Designing a minibinder against an Oscillatoriales P/Homo B domain protein

The target was a P/Homo B domain-containing protein from Oscillatoriales, possibly a single domain of it.

Target sequence: MTEIYTSSDTNLAIPDENTLLSTVSIADSGTILDLNVQLGISHDRSNDLDVFLKAPDGTSVKLFASVGGNGNNLQDLTLDDDASHPISAASNPNITTFRPEENLALFNGLSLSGVWTLEVRDTRKQKIGTLDRWSLEVKYLT

Starting binder: QYSKKFERMLKFARALLKEYGDPELIKTKEGKDKLKAKLQKAYGSDKKMEEIVEEVFKELEKEAA

Folding the sequences together gives this model.
Amino acid sequence: MTEIYTSSDTNLAIPDENTLLSTVSIADSGTILDLNVQLGISHDRSNDLDVFLKAPDGTSVKLFASVGGNGNNLQDLTLDDDASHPISAASNPNITTFRPEENLALFNGLSLSGVWTLEVRDTRKQKIGTLDRWSLEVKYLT
Amino acid sequence: QYSKKFERMLKFARALLKEYGDPELIKTKEGKDKLKAKLQKAYGSDKKMEEIVEEVFKELEKEAA
Repeated sequence: MTEIYTSSDTNLAIPDENTLLSTVSIADSGTILDLNVQLGISHDRSNDLDVFLKAPDGTSVKLFASVGGNGNNLQDLTLDDDASHPISAASNPNITTFRPEENLALFNGLSLSGVWTLEVRDTRKQKIGTLDRWSLEVKYLT
Repeated sequence: QYSKKFERMLKFARALLKEYGDPELIKTKEGKDKLKAKLQKAYGSDKKMEEIVEEVFKELEKEAA
């Protein structure tokens, strides 16, 4: 079974030199077979960002750190272990699907239900960024 | 030690066997090769991961017996 779980909040401000936490609560039950992430970040300095996805049990996957170069936005990203390009290629605006820095397959075998957290860290004091809506596309066994 | 990786990989392999609908797959070379390919794609194929995969297969074979 494959479902898409989308955050309800949009355009959340990323705090300077701090951490934004955005959550998706999943009520469905199942065992994860495959998980992909879609997200968008608008930031003046995308290479100042570290982004993690955390499962309800505390398992954490680093999606990317310090990518996209100065002044680049990370819009319409799809993170998929099977993608042809690593996330380090995110500065190329013609590519929207990337392999994350750590494998999303680390979530395989976990229970789906619970609170999933996207953690966005801005490592510099200077502003200005937002986290757009983000989604989990999950294939799971009931 | 490596017990968390073993347990996670075992849970995933059990779910794969359930999705395939054939618990006897663990008893054949073809079935083991299919499972190994999925596990290696998810977790890597270095020597440490291969050792954990072999332990997972031993456990699955016990469950199928």

All structures and binding effects below are computed predictions, not experimental findings.

The first mutant changed the binder's A to L at position 15, L to Y at 16, K to Y at 18 and A to L at 42. In helix 1, A15 touched target T31, L16 grazed L33 and K18 met L141, while A42 in helix 3 brushed N103, A105 and N108. The predicted effect was negative, with no reliable placement on the target. The larger side chains may have crowded the interface.

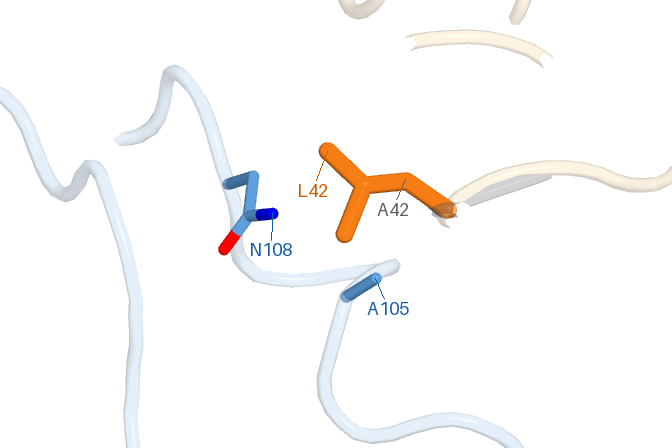
A to L at 42, overlaid on the earlier pose near A105 and N108, with the old side chain gray, the new one orange and target residues blue. Here and below, any dashes link polar atoms that lie close in one sampled model; the text follows the consensus of the predictions, so the two can differ.

The next mutant combined A to P at position 15 with Y to E at 43. A15 rested on target T31, and Y43 lay against L106 and hydrogen-bonded to the N108 backbone. This pair had a negative predicted effect, and its pose was uncertain. Proline could have disrupted helix 1, and glutamate lacks tyrosine's ring and reach.

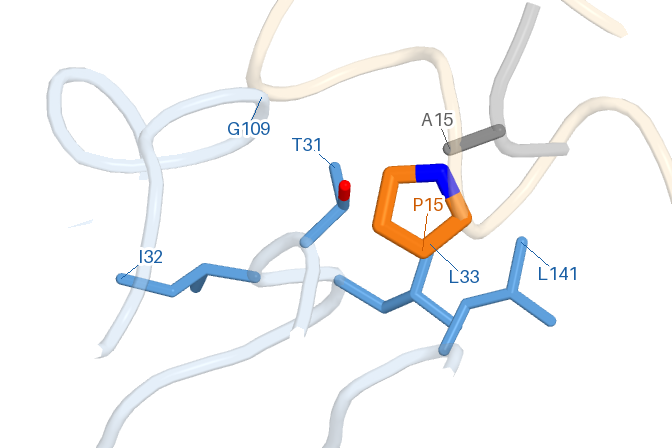
A to P at 15, overlaid on the earlier pose near target T31 and L33.

Another mutant edited helix 1: K to M at position 11, F to W at 12, A to T at 15 and E to Q at 19. K11 touched target G109, F12 met L33 and N108, and A15 met T31. E19 touched L33 and formed a salt bridge with K139. The predicted effect was again negative, without a dependable pose. Added bulk or the lost charge could have been responsible.

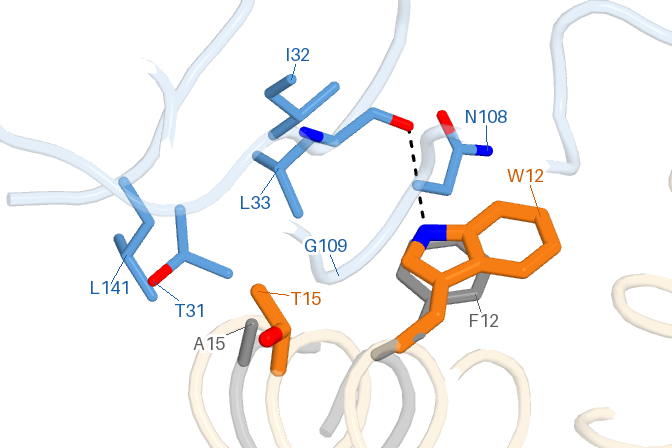
F to W at 12 and A to T at 15, near target T31, L33 and N108.

F to Y at position 12 was paired with I to V at 26. F12 lay against target L33 and N108, while I26 in helix 2 had no lasting contact. The predicted effect was positive, making this mutant the current lead. Y12 kept the ring's contacts, reached G109 and hydrogen-bonded to N108, and binder K11 shifted from G109 to T31. The new hydroxyl was a plausible cause, though it was not tested apart from V26.

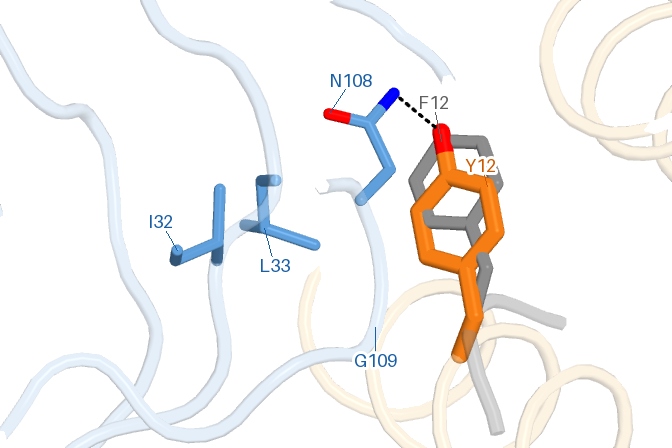
F to Y at 12, beside target L33, N108 and G109.

Next came K to E at position 11, Y to F at 12, E to K at 19 and A to I at 42. K11 touched target T31, Y12 bonded to N108, E19 paired with K139 and A42 rested on A105. A strongly negative effect was predicted, with no trustworthy pose. The edits removed the hydroxyl at 12 and put a positive charge where it might repel K139.

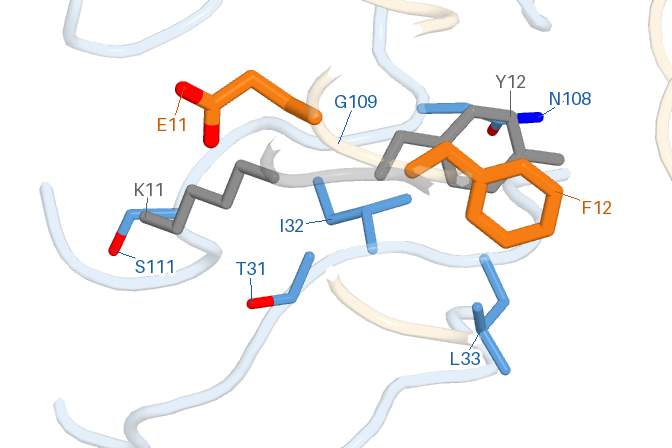
Y to F at 12 and K to E at 11, near target T31, L33 and N108.

The following mutant carried K to A at position 11, P to L at 23, L to F at 39 and E to A at 50. Only K11 consistently touched the target, at T31. With a positive predicted effect, this became the current lead. A11 met target G109, binder L16 settled against L33 and K18 bonded to the T142 backbone, while E19 left L33. Helix 1 may have seated better, but no edit could be credited individually.

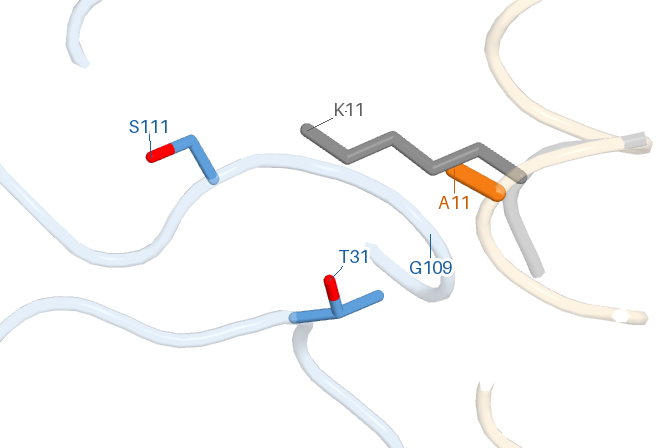
K to A at 11, near target T31 and G109.

Y to M at position 12 came with K to R at 41, A to V at 42 and Y to F at 43. Both tyrosines hydrogen-bonded to target N108, K41 formed a salt bridge with D82, and A42 touched A105. The predicted effect was very negative, and the binder could not be placed reliably. Losing the hydroxyls that held N108 was one likely factor.

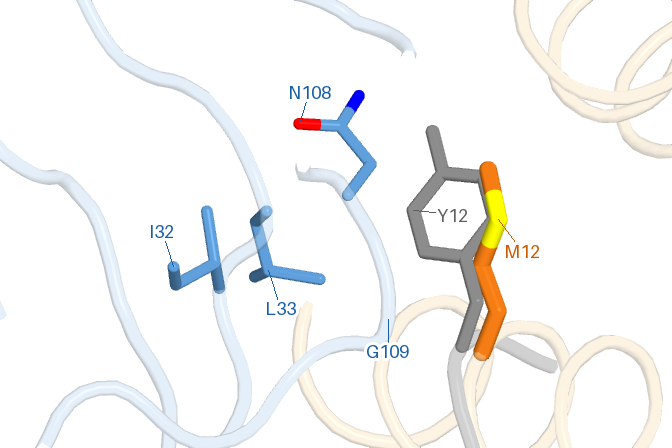
Y to M at 12, near target L33 and N108.

Another mutant had Y to H at position 12, E to K at 19 and A to P at 42. Y12 met target L33 and N108, E19 paired with K139, and A42 touched A105. The prediction was a large negative effect, with no settled pose. Histidine may have been too short to replace tyrosine, lysine could repel K139, and proline could distort helix 3.

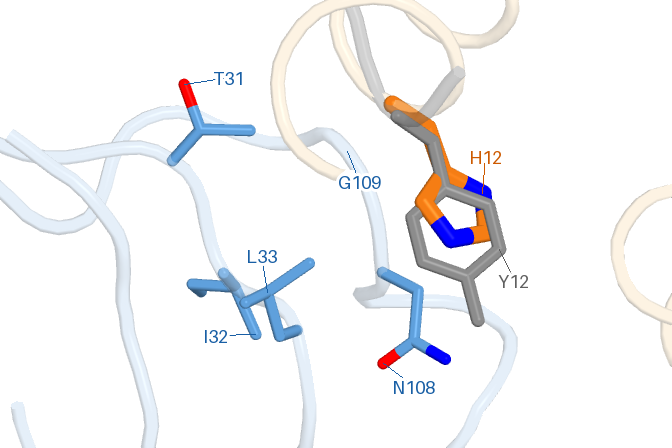
Y to H at 12, overlaid on the earlier pose near target L33 and N108.

R to Y at position 8 was tried with E to D at 19. R8, in helix 1, hydrogen-bonded to target T59 and the L106 backbone and lay along G109 and L110, while E19 paired with K139. The predicted effect came out negative. D19 kept the salt bridge and touched L33. Y8 bonded to D57 and retained only L110 of the old contacts, and binder Y43 lost its bond to N108. Tyrosine probably could not replace arginine's spread of hydrogen bond donors.

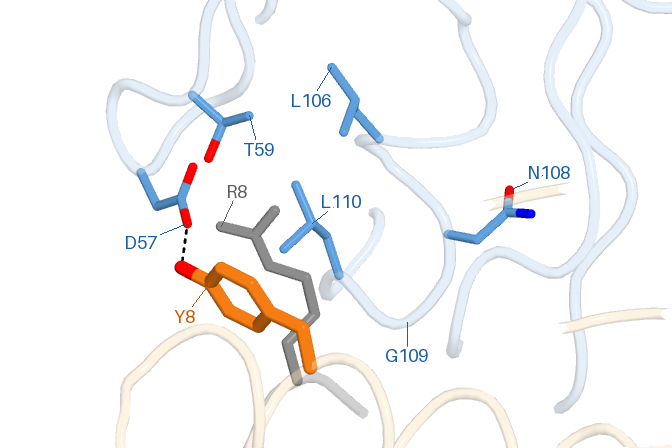
R to Y at 8, near target D57, T59, L106 and L110.

The next edits were K to L at position 5, K to Q at 18 and A to V at 64. Of these, only K18 engaged the target, touching L141 and bonding to the T142 backbone. The predicted effect was positive, and the mutant took over as the current lead. Q18 kept L141 but lost T142, while the backbone of binder K41 gained a hydrogen bond to N103. This exchange did not clearly explain the gain.

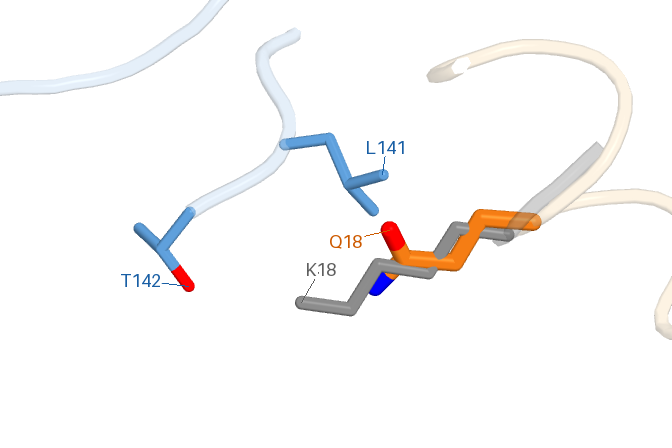
K to Q at 18, beside target L141 and T142.

R to V at position 8 was combined with Y to F at 43. R8 by now had a salt bridge to target D57 alongside its bonds to T59 and L106, and Y43 touched L106 and bonded to the N108 backbone. The predicted effect was sharply negative. V8 kept only G109 and L110, and F43 merely grazed A105 and N108. Binder K4 picked up a salt bridge to D57, apparently too little to replace the lost polar contacts.

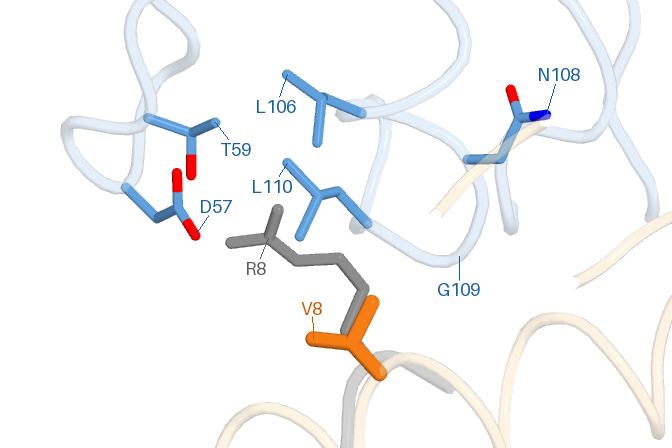
R to V at 8, near target D57, T59, G109 and L110.

A further mutant changed Q to D at position 1, F to Y at 6, E to N at 24 and V to A at 53, none of which had a persistent target contact. Its predicted effect was positive, so it became the current lead. The new residues also stayed clear of the target, and binder Y43 stopped touching L106. The contacts did not account for the improvement.

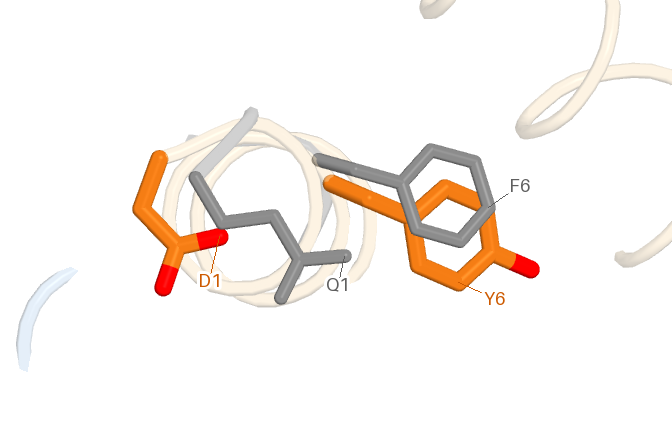
Q to D at 1 and F to Y at 6, with no target residue close enough to draw.

Then came R to I at position 8, E to Q at 19, A to K at 42 and Y to E at 43. R8 held target D57, T59 and L106, E19 paired with K139, A42 touched A105 and Y43 bonded to N108. The predicted effect was heavily negative, and the binder sat differently. I8 met L33 and N108, Q19 bonded to E102, K42 bonded to the L106 and N108 backbones, and E43 had no stable partner. Removing several polar anchors probably released the original pose.

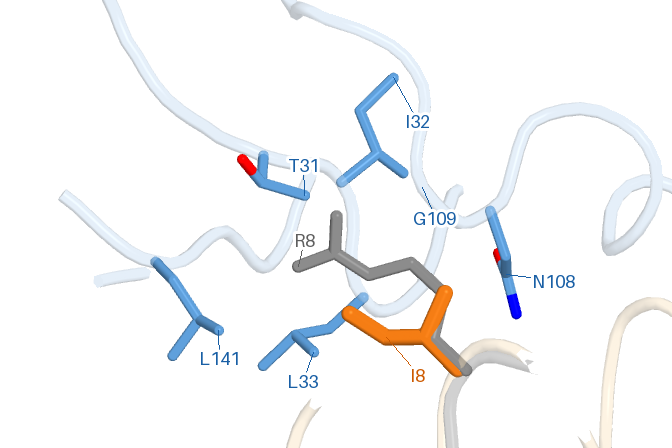
R to I at 8, with the old binder overlaid on the new pose near target L33 and N108.

E to N at position 7 and K to M at 48 altered residues in helices 1 and 4 that had no regular target contact. The predicted effect was about neutral, and the current lead was kept. Neither new residue engaged the target, which may explain why so little changed.

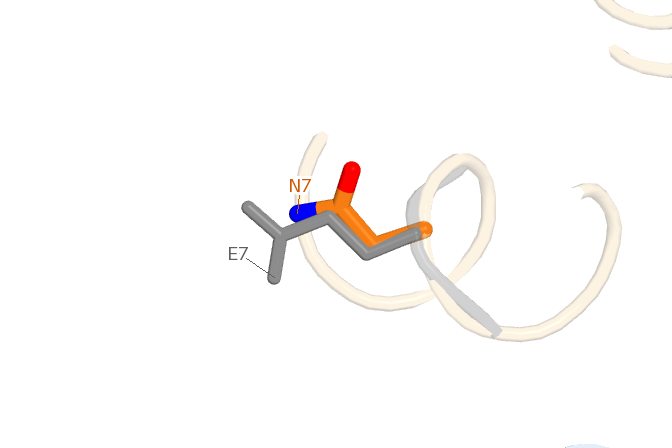
E to N at 7, with no target residue close enough to draw.

The next mutant had R to K at position 8, Y to L at 12 and E to Q at 19. R8 held target D57, T59 and L106, Y12 met L33, N108 and G109, and E19 paired with K139. A large negative effect was predicted, with no credible pose. Lysine kept the charge but not arginine's forked tip, leucine had no hydroxyl and glutamine no charge, so all these anchors may have weakened.

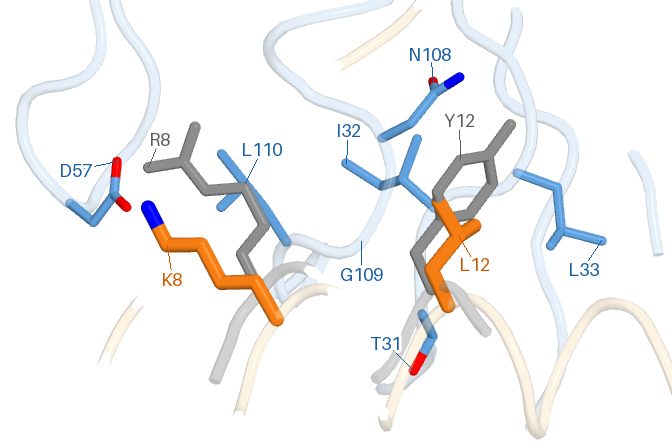
R to K at 8 and Y to L at 12, near target L33, D57 and N108.

R to L at position 8 was joined by A to L at 15, L to I at 16 and K to N at 41. R8 held the target's D57 region, A15 now fitted against T31, L33 and L141, L16 touched L33, and K41 engaged D82 and N103. The predicted effect was strongly negative, leaving the pose unresolved. Lost salt bridges and crowding at 15 were both plausible causes.

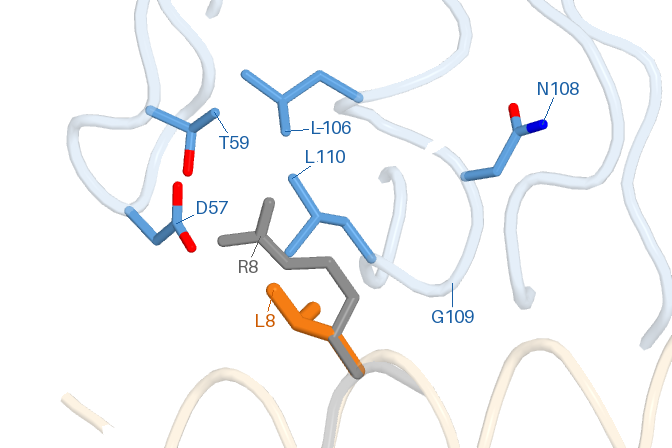
R to L at 8, overlaid on the earlier pose near target D57, T59 and L106.

Another mutant carried R to E at position 8, A to V at 15 and L to I at 16. R8 paired with target D57, while A15 and L16 shared L33. Here the predicted effect was very negative, and no pose was convincing. Glutamate could repel D57, and the beta-branched side chains may have suited the helix poorly.

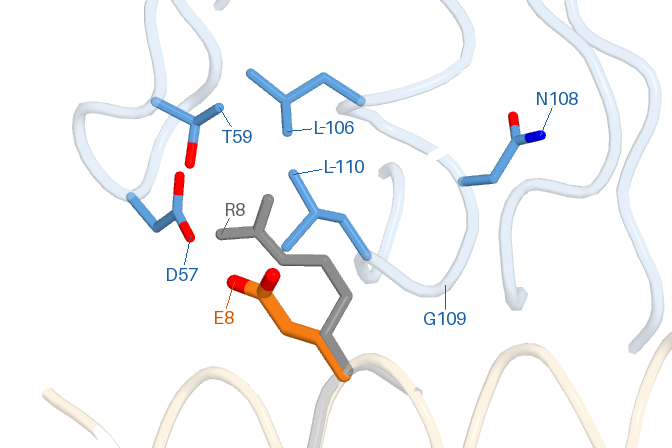
R to E at 8, overlaid on the earlier pose near target D57 and T59.

L to M at position 16 was tried with Y to E at 43. L16 touched target L33, and Y43 bonded to the N108 backbone. The pair gave a markedly negative predicted effect and no reliable pose. As methionine is a fairly mild replacement for leucine, the lost tyrosine seemed the likelier cause, though neither edit was isolated.

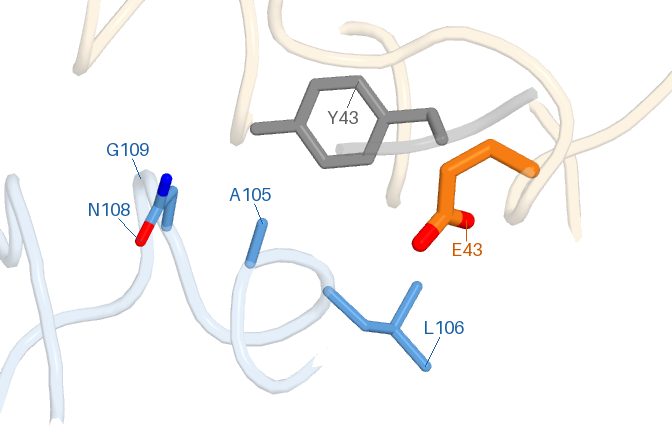
Y to E at 43, overlaid on the earlier pose near target L106 and N108.

A to D at position 15 was combined with E to D at 19. A15 sat against target T31, L33 and L141, and E19 paired with K139. The predicted effect was severely negative, and the pose changed. D15 took over K139 and touched T2, while D19 met M1 and bonded to T2. Since D19 had earlier kept its salt bridge, a charge at the largely nonpolar site of A15 was the likelier trigger.

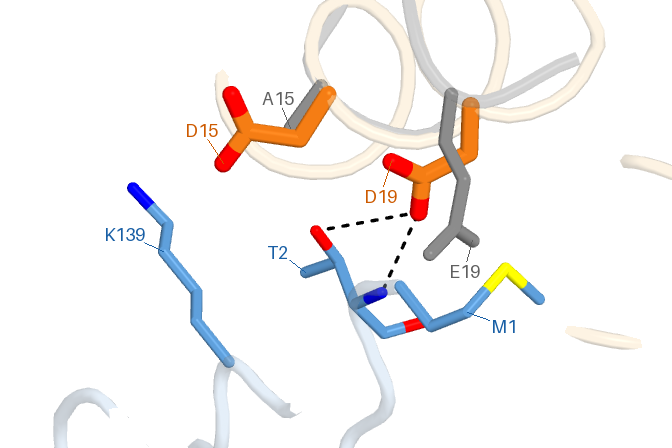
A to D at 15 and E to D at 19, with the old binder overlaid on the new pose near target M1, T2 and K139.

The best design was the current lead that last gained D1, Y6, N24 and A53. It also retained L5, A11, Y12, Q18, L23, V26, F39, A50 and V64. Its predicted effect relative to the start was strongly positive, and its interface was modelled with confidence.

Final binder: DYSKLYERMLAYARALLQEYGDLNLVKTKEGKDKLKAKFQKAYGSDKKMAEIAEEVFKELEKEVA

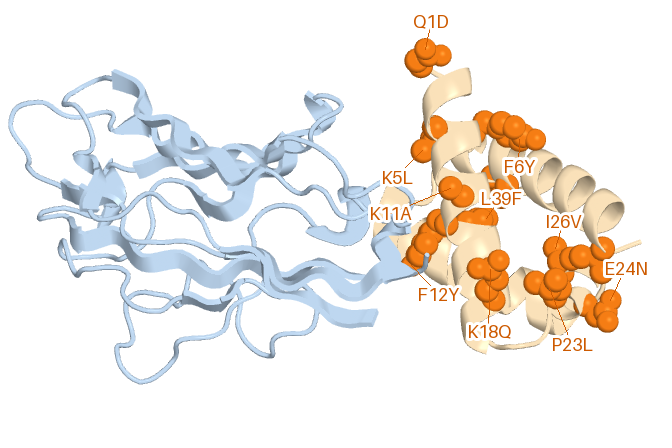
The final complex, with the target pale blue, the binder pale orange and side chains that differ from the start as orange spheres.

Overall, the predictions favored an interface carried by binder helices 1 and 3. In helix 1, they favored arginine at 8 for target D57, T59 and the L106 backbone, and tyrosine at 12 to cover L33 and bond to N108. They also favored a small alanine at 15 against T31, L33 and L141, leucine at 16 against L33, and an acidic residue at 19 for K139, with glutamine at 18 serving for L141. In helix 3, the favored set was lysine at 41 for D82, alanine at 42 against A105, and tyrosine at 43 for the N108 backbone.

The predictions disfavored replacing R8, losing the hydroxyl at 12 or 43, removing or reversing the charge at 19, and putting bulk, charge or proline at 15 or 42. Every mutant combined several edits, so these preferences were inferred from patterns rather than established residue by residue.